Interviewer: The target is a bacterial four helix bundle protein: MSRDHRKLRVFVLADDLVTTIDTITQQFPVTERFGLQSQLRRAAVSVSCNIVEGSARRSTGEYLNFLNIAAGSASEARYLVELSCRLGFLREEA

The starting nanobody, numbered sequentially, is: QVQLVETGGGLVQTGGSLRLSCKASGRTSLIIEMGWFRQAPGKERDFVAKIGKNSGFKTYADSVKGRFTISRDNASNMVYLLMNNLKPEDTAVYYCAALDILSFLLYLEDPYAYWGQGTQVTVSS

Folding the sequences together gives this model.
Amino acid sequence: MSRDHRKLRVFVLADDLVTTIDTITQQFPVTERFGLQSQLRRAAVSVSCNIVEGSARRSTGEYLNFLNIAAGSASEARYLVELSCRLGFLREEA
Amino acid sequence: QVQLVETGGGLVQTGGSLRLSCKASGRTSLIIEMGWFRQAPGKERDFVAKIGKNSGFKTYADSVKGRFTISRDNASNMVYLLMNNLKPEDTAVYYCAALDILSFLLYLEDPYAYWGQGTQVTVSS
């Protein structure tokens, strides 16, 4: 029960991650459609998908294996967001 | 970096109402959730309410359900907490908090990484 609630919470946040990434990358230059936009969106979806797959597994060990895969994709996504900011593709709002 | 500033605290009698506001500034487009927490003297910080920035899903602590309402205005980067039927046990410093995608991606958990300085709410008998 408690573990199921935590898995749902993490999935809700991962879903919000994917929708947020989709929104903020819509303003990327068309030249990045198959570059940074595609890579960042793929990494974000990979986080969410691995959490979903891990949550469907019966054992804690299998769940943690998928979380490790999700963590790798999360590291990639975090780097690409930070890179996108440095390249001026993500604007800060007042 | 995200900065959060709370306003709207004050003194109110039992049964009264207050509306707290939280203004977010900085890299707000990366925020996925905002919430309110409170801390009474000598107690641990307690969750009060939270709202998803894109989804709009609202979650409340049991102790405030039916009395408090969280809402947002994404255009102004504002989150509000309307507190009705206030009781002395609601007396606390109320903190606005935010979770952004960078913080989520670092932990794959929901640690709120950004906090305001707090606003005092005092409910007298």

Designer: All structures and outcomes here are model predictions, and experiments might show something different.

Interviewer: What do the swaps N54Y and L102I do?

Designer: The candidate underperforms in silico. In CDR2, Y54 trades a hydrogen bond to target T20 for contact with T20, T23 and I24. In CDR3, I102 loses the backbone hydrogen bond to target R78. Either loss could matter.

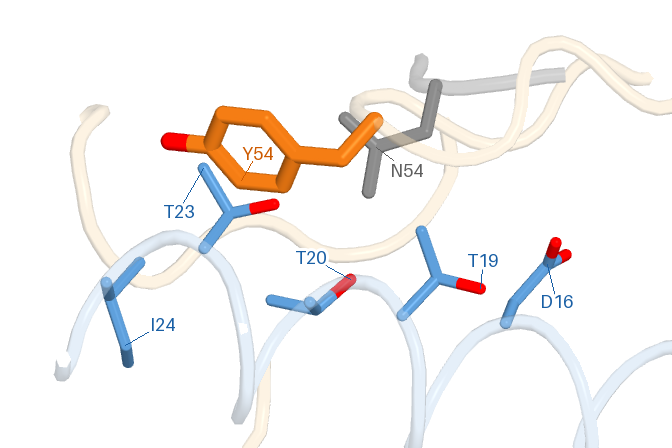
N54Y near target D16, T20 and I24, with the old side chain gray, the new orange and target residues blue. The close-ups each come from a single predicted structure, whose polar contacts are dashed; the text follows the consensus of the predictions, so the two can differ.

Interviewer: And L30E with D110I?

Designer: The modelled interaction gets much weaker. In CDR1, E30 gives up leucine's hydrophobic contact with target V81. In CDR3, I110 reaches target R9 and L13, but has no charge to keep the salt bridge with R9.

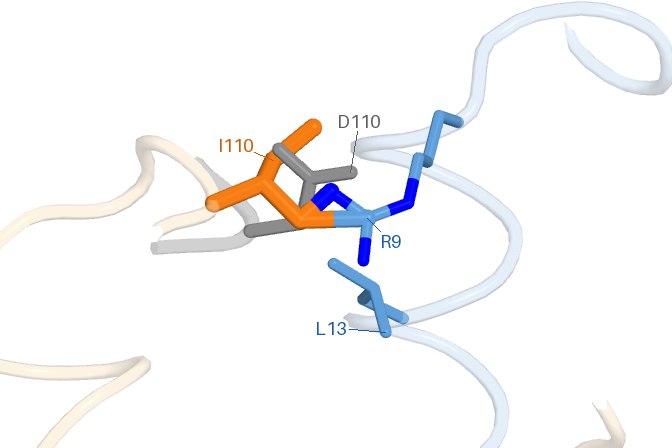
D110I beside target R9 and L13.

Interviewer: What about S29R, L102V and F104H?

Designer: That scores far below the parent sequence. No reliable complex emerges, so the cause is uncertain. F104 lies against target L13, A14 and L17, a greasy patch that may suit polar histidine poorly.

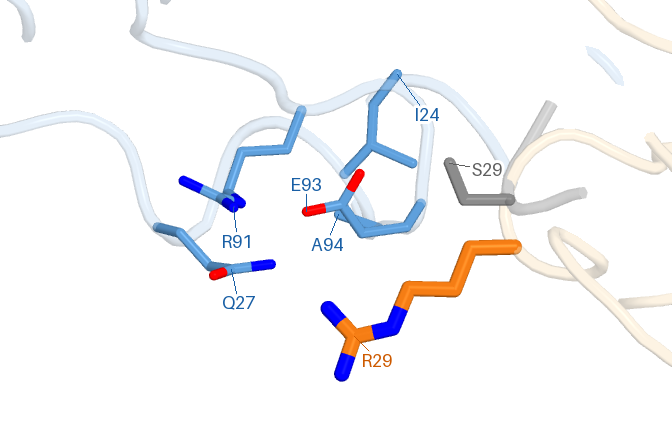
S29R near target I24, R91 and E93.

Interviewer: Suppose we take I32Y, F104M and L108F.

Designer: They are predicted to diminish binding sharply, and the placement is unreliable. The original residues touch target D16 and T20, L13 to L17, and A70 to A74, respectively. Perhaps shape matters there as well as hydrophobicity.

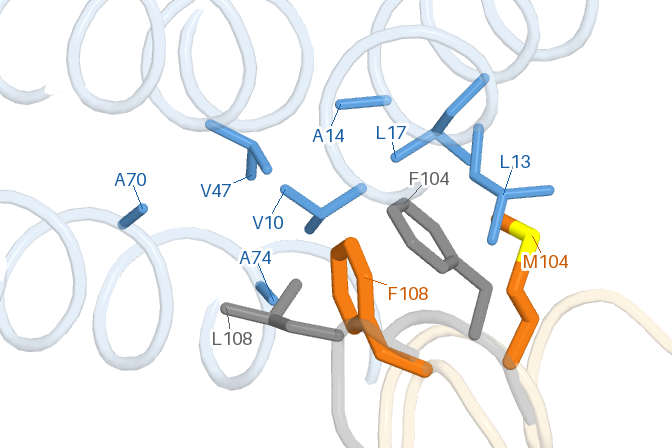
L108F and F104M with target L13, L17, A70 and A74.

Interviewer: How do E33A, N54G and L102K fare?

Designer: They are expected to reduce affinity. G54 gains a backbone hydrogen bond to target D16, but A33 loses the salt bridge to target R9. K102 drops its bond to target R78, whose positive charge may repel lysine.

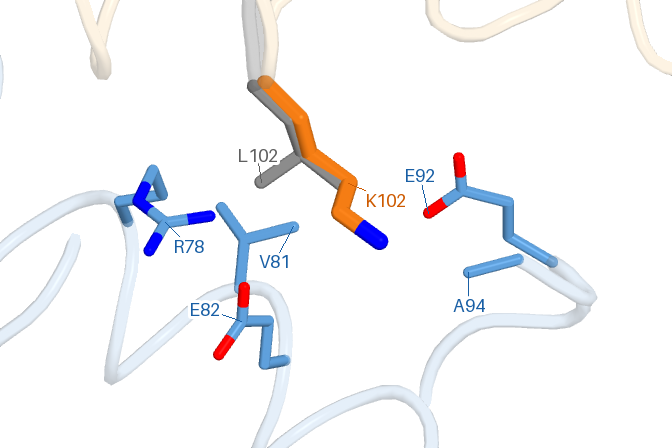
L102K near target R78, V81 and E82.

Interviewer: And N54Y alongside I101Q and L106T?

Designer: This underperforms badly in silico, with no dependable pose. I101 normally nestles among target L17, T20, I21 and V81, where burying a polar glutamine would plausibly be costly.

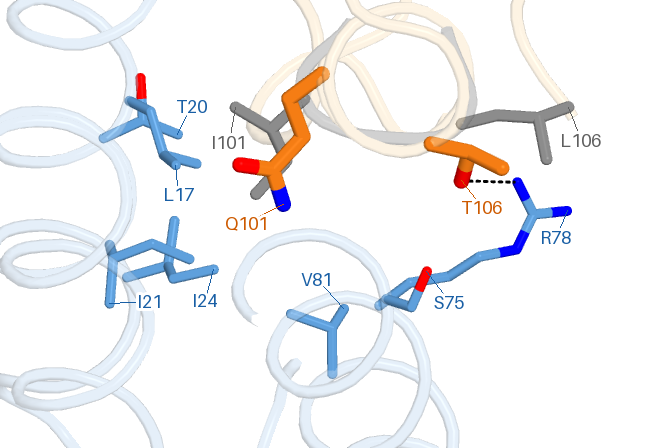
I101Q and L106T with target L17, I21, R78 and V81.

Interviewer: What happens with G52L and N54M?

Designer: The modelled interaction gets stronger, and this becomes the parent sequence. L52 meets target D16, where glycine had no steady contact. M54 replaces the hydrogen bond to target T20 with a backbone bond to D16 and lies along T19 and T20. Binder S55 also bonds to D16. Fuller CDR2 coverage of this helix probably helps.

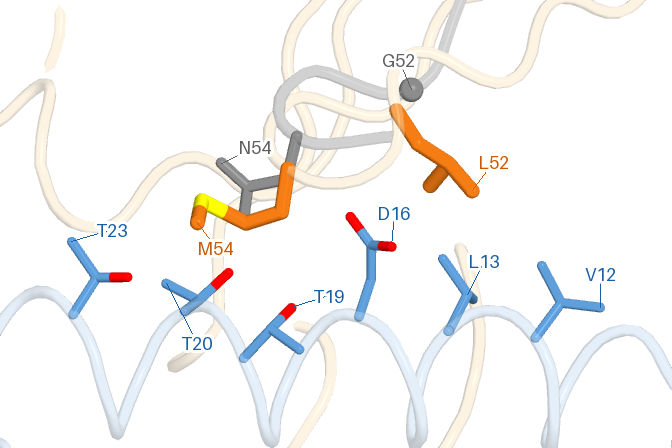
N54M and G52L with target D16, T19 and T20.

Interviewer: What about T28F and L30F in CDR1?

Designer: The pair scores far below the parent sequence. F28 exchanges a hydrogen bond to target E93 for contacts with R78, E82 and C85, while F30 spreads from target V81 toward L17. The nanobody shifts and its L52 leaves target D16, so the rings may disturb the wider fit.

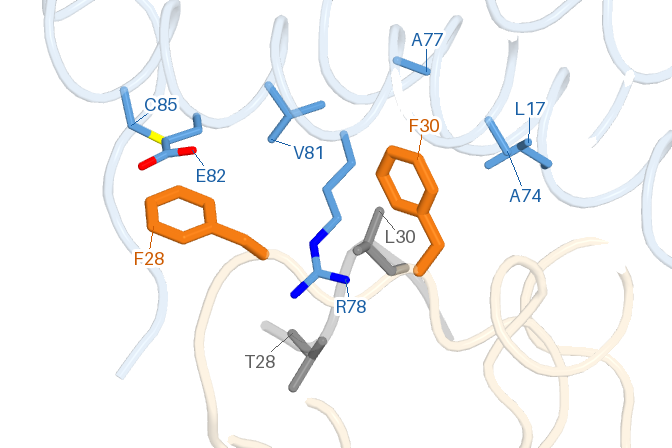
L30F and T28F near target L17, R78 and V81, with the old binder overlaid on the new pose.

Interviewer: And L30A with L99K?

Designer: Predicted binding diminishes greatly, and no trustworthy arrangement appears. These leucines cover target V81 and L13. Alanine may be too short for the first, and lysine too polar for the second.

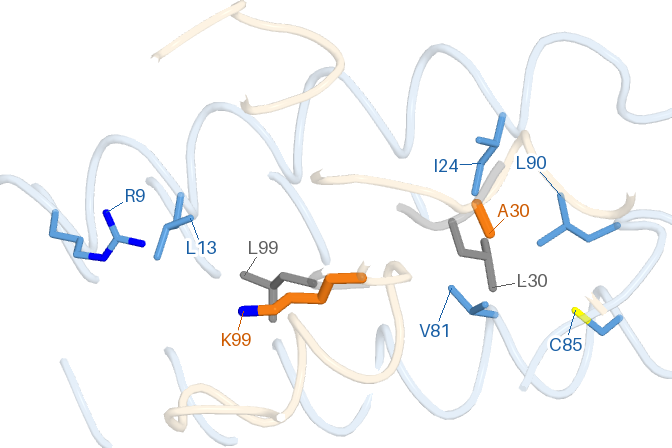
L30A and L99K with target R9, L13 and V81.

Interviewer: Where do E33K, L99F and L105F land?

Designer: Below the parent sequence in silico. K33 loses the salt bridge to target R9, and F99 only grazes target L13. F105 keeps target R78 but leaves L17, A74 and A77, suggesting that leucine fits that hollow better.

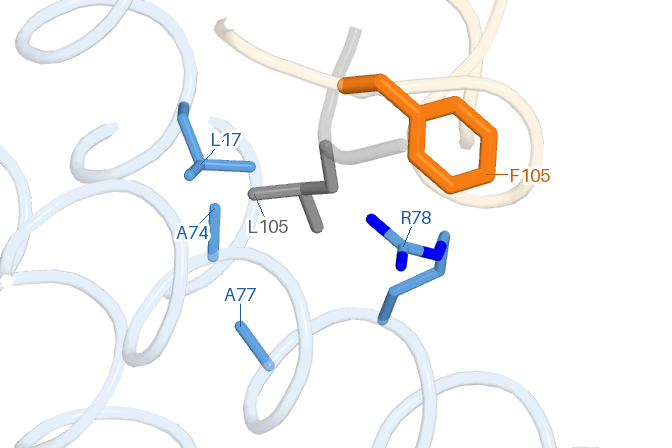
L105F with target L17, A74, A77 and R78.

Interviewer: What of E33D, L105M and L108S?

Designer: The modelled interaction weakens. D33 keeps its charge but loses target R9, perhaps through shorter reach. M105 holds no steady contact, and small, polar S108 abandons target A70, A71 and A74.

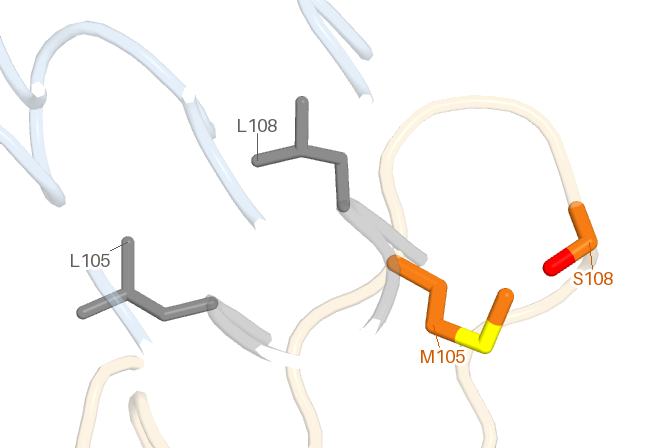
L108S and L105M, with the old binder overlaid on the new pose and no target residue close enough to draw.

Interviewer: And I32R with I101Y?

Designer: A large drop in affinity is expected, with no credible pose to inspect. I32 touches target L13 and T20, and I101 touches L17 and V81. Larger, more polar replacements may crowd those sites.

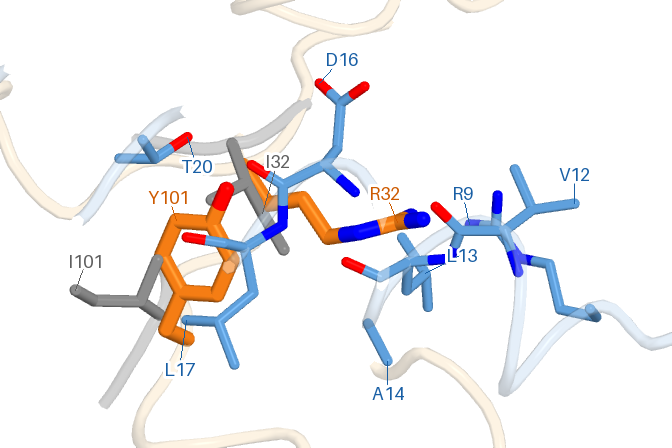
I101Y and I32R near target L13, D16 and L17, with the variant overlaid on the earlier pose.

Interviewer: How about L30W, M54T and L106Q?

Designer: They score about level, so the parent sequence stays. W30 extends from target V81 to I24, C85 and L90, T54 keeps the backbone bond to target D16, and Q106 hydrogen-bonds to target R78. Losing binder R27's salt bridge to target E92 may offset the gains.

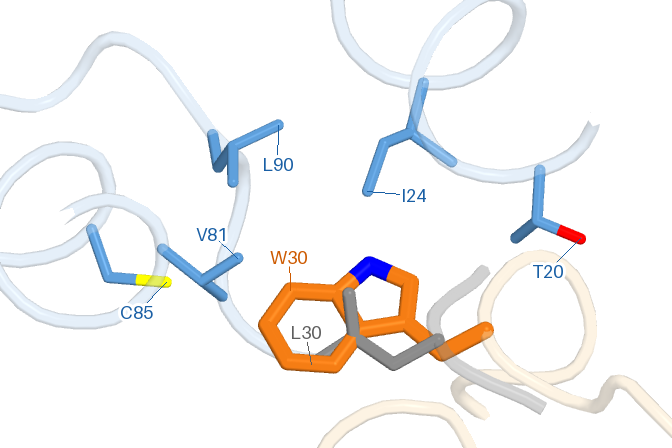
L30W with target I24, V81, C85 and L90.

Interviewer: And R27V, S29V and M54S?

Designer: Predicted binding is essentially unchanged, and the swaps are not kept. The pose shifts: V27 trades the salt bridge with target E92 for contact with R78 and E82, and V29 reaches R78 and V81. S54 still bonds to target D16 through the backbone, which needs no methionine.

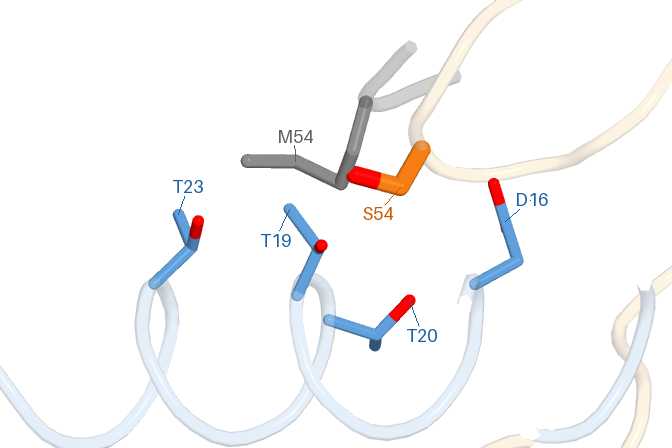
M54S with target D16, T19 and T20.

Interviewer: What do L52A and S55R bring?

Designer: A rough tie in silico, leaving the parent sequence in place. R55 turns a hydrogen bond to target D16 into salt bridges with D15 and D16. But A52 only brushes D16 and binder M54 loses its bond there, so the effects may cancel.

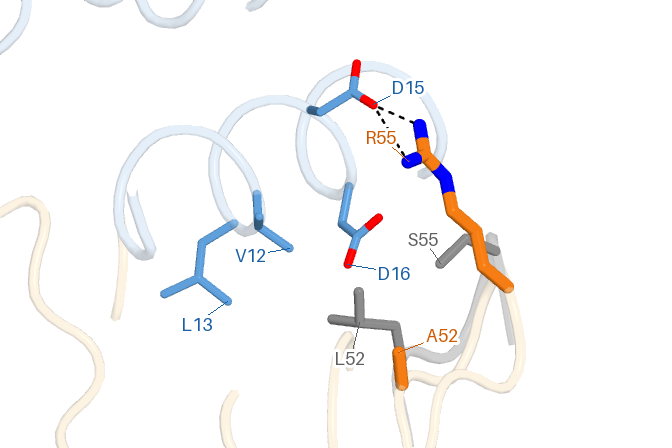
S55R and L52A near target D15 and D16.

Interviewer: What about I32L and D110E?

Designer: They are expected to enhance affinity, and both carry forward. L32 keeps target L13 and exchanges T20 for D16. The longer E110 retains the salt bridge to target R9 while reaching L13. Both preserve their chemistry and may refine the fit, though neither is isolated.

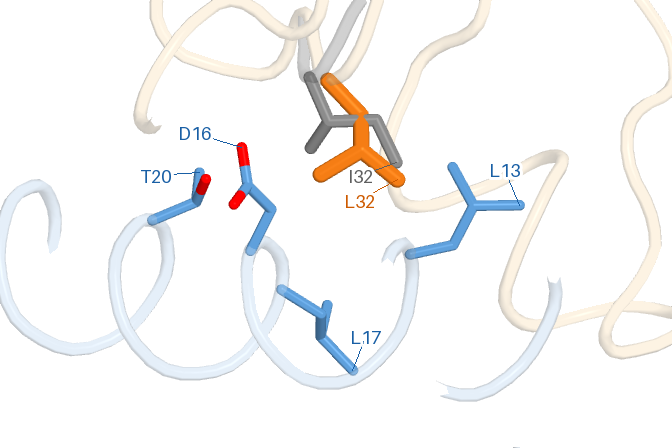
I32L with target L13, D16, L17 and T20.

Interviewer: And L32Y, L99F and L106Y?

Designer: That underperforms heavily in silico. Y32 adds hydrogen bonds to the backbone of target L13 and L17, and Y106 keeps target R78. However, F99 nearly leaves target L13, and binder M54 loses target D16 and T19. The rings may displace useful contacts.

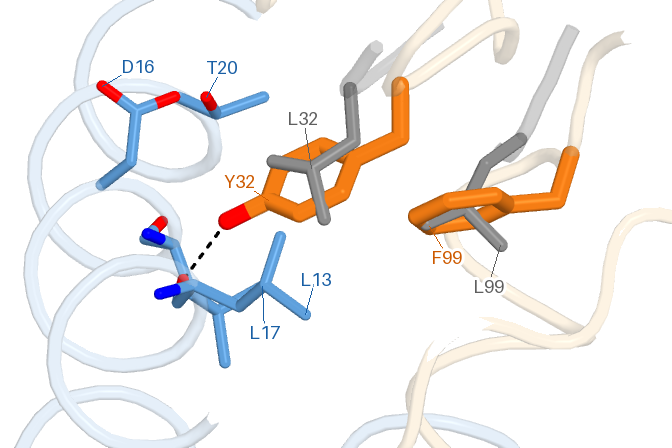
L32Y and L99F with target L13, D16, L17 and T20.

Interviewer: What happens with L106E, E109G and P111E?

Designer: They are predicted to boost binding, making this the parent sequence. E106 still lies against target R78 and adds a salt bridge, a plausible source of the gain. G109 and E111 have no steady target contact but could reshape CDR3, as binder F104 and L108 now reach target V10.

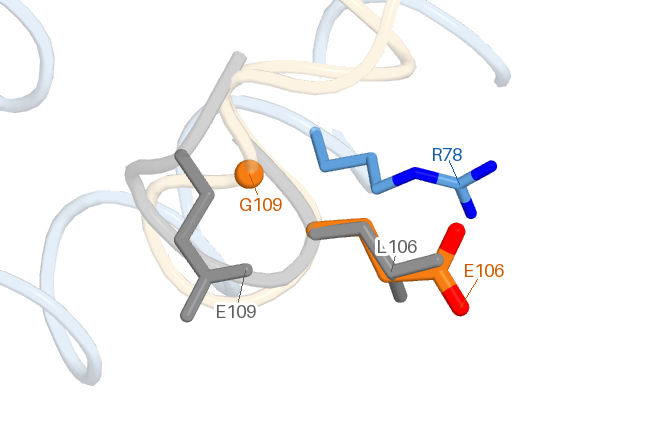
L106E and E109G with target R78.

Interviewer: Which design is best overall?

Designer: That one, with I32L, G52L, N54M, L106E, E109G, D110E and P111E. It scores far above the start, and its predicted interface is confident: QVQLVETGGGLVQTGGSLRLSCKASGRTSLILEMGWFRQAPGKERDFVAKILKMSGFKTYADSVKGRFTISRDNASNMVYLLMNNLKPEDTAVYYCAALDILSFLEYLGEEYAYWGQGTQVTVSS

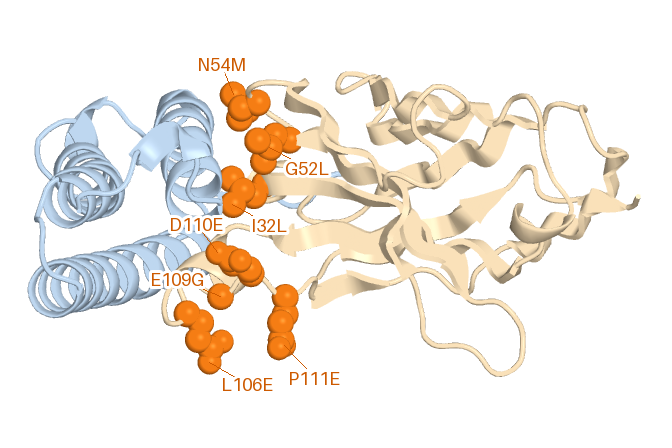
The final complex, with the target pale blue, the binder pale orange and changed side chains as orange spheres.

Interviewer: What does this target want from a binder?

Designer: The predictions favor a hydrophobic center with matched charges around it. Binder L99, I101, F104, L105 and L108 cover the nonpolar surface around target L13, L17, A71, A74 and V81, helped by L32. Glutamates at binder 33 and 110 pair with target R9, and one at 106 with R78. Binder L102 adds a backbone bond to R78, and CDR2 hydrogen-bonds to target D16, with some freedom at binder 54. CDR1's links to target E92 and E93 appear more negotiable.

Since the swaps come in groups, individual roles are inferred. Still, the predictions argue against polar residues in the hydrophobic center, new rings at binder 32, 99, 101 or 105, and losing either salt bridge to target R9.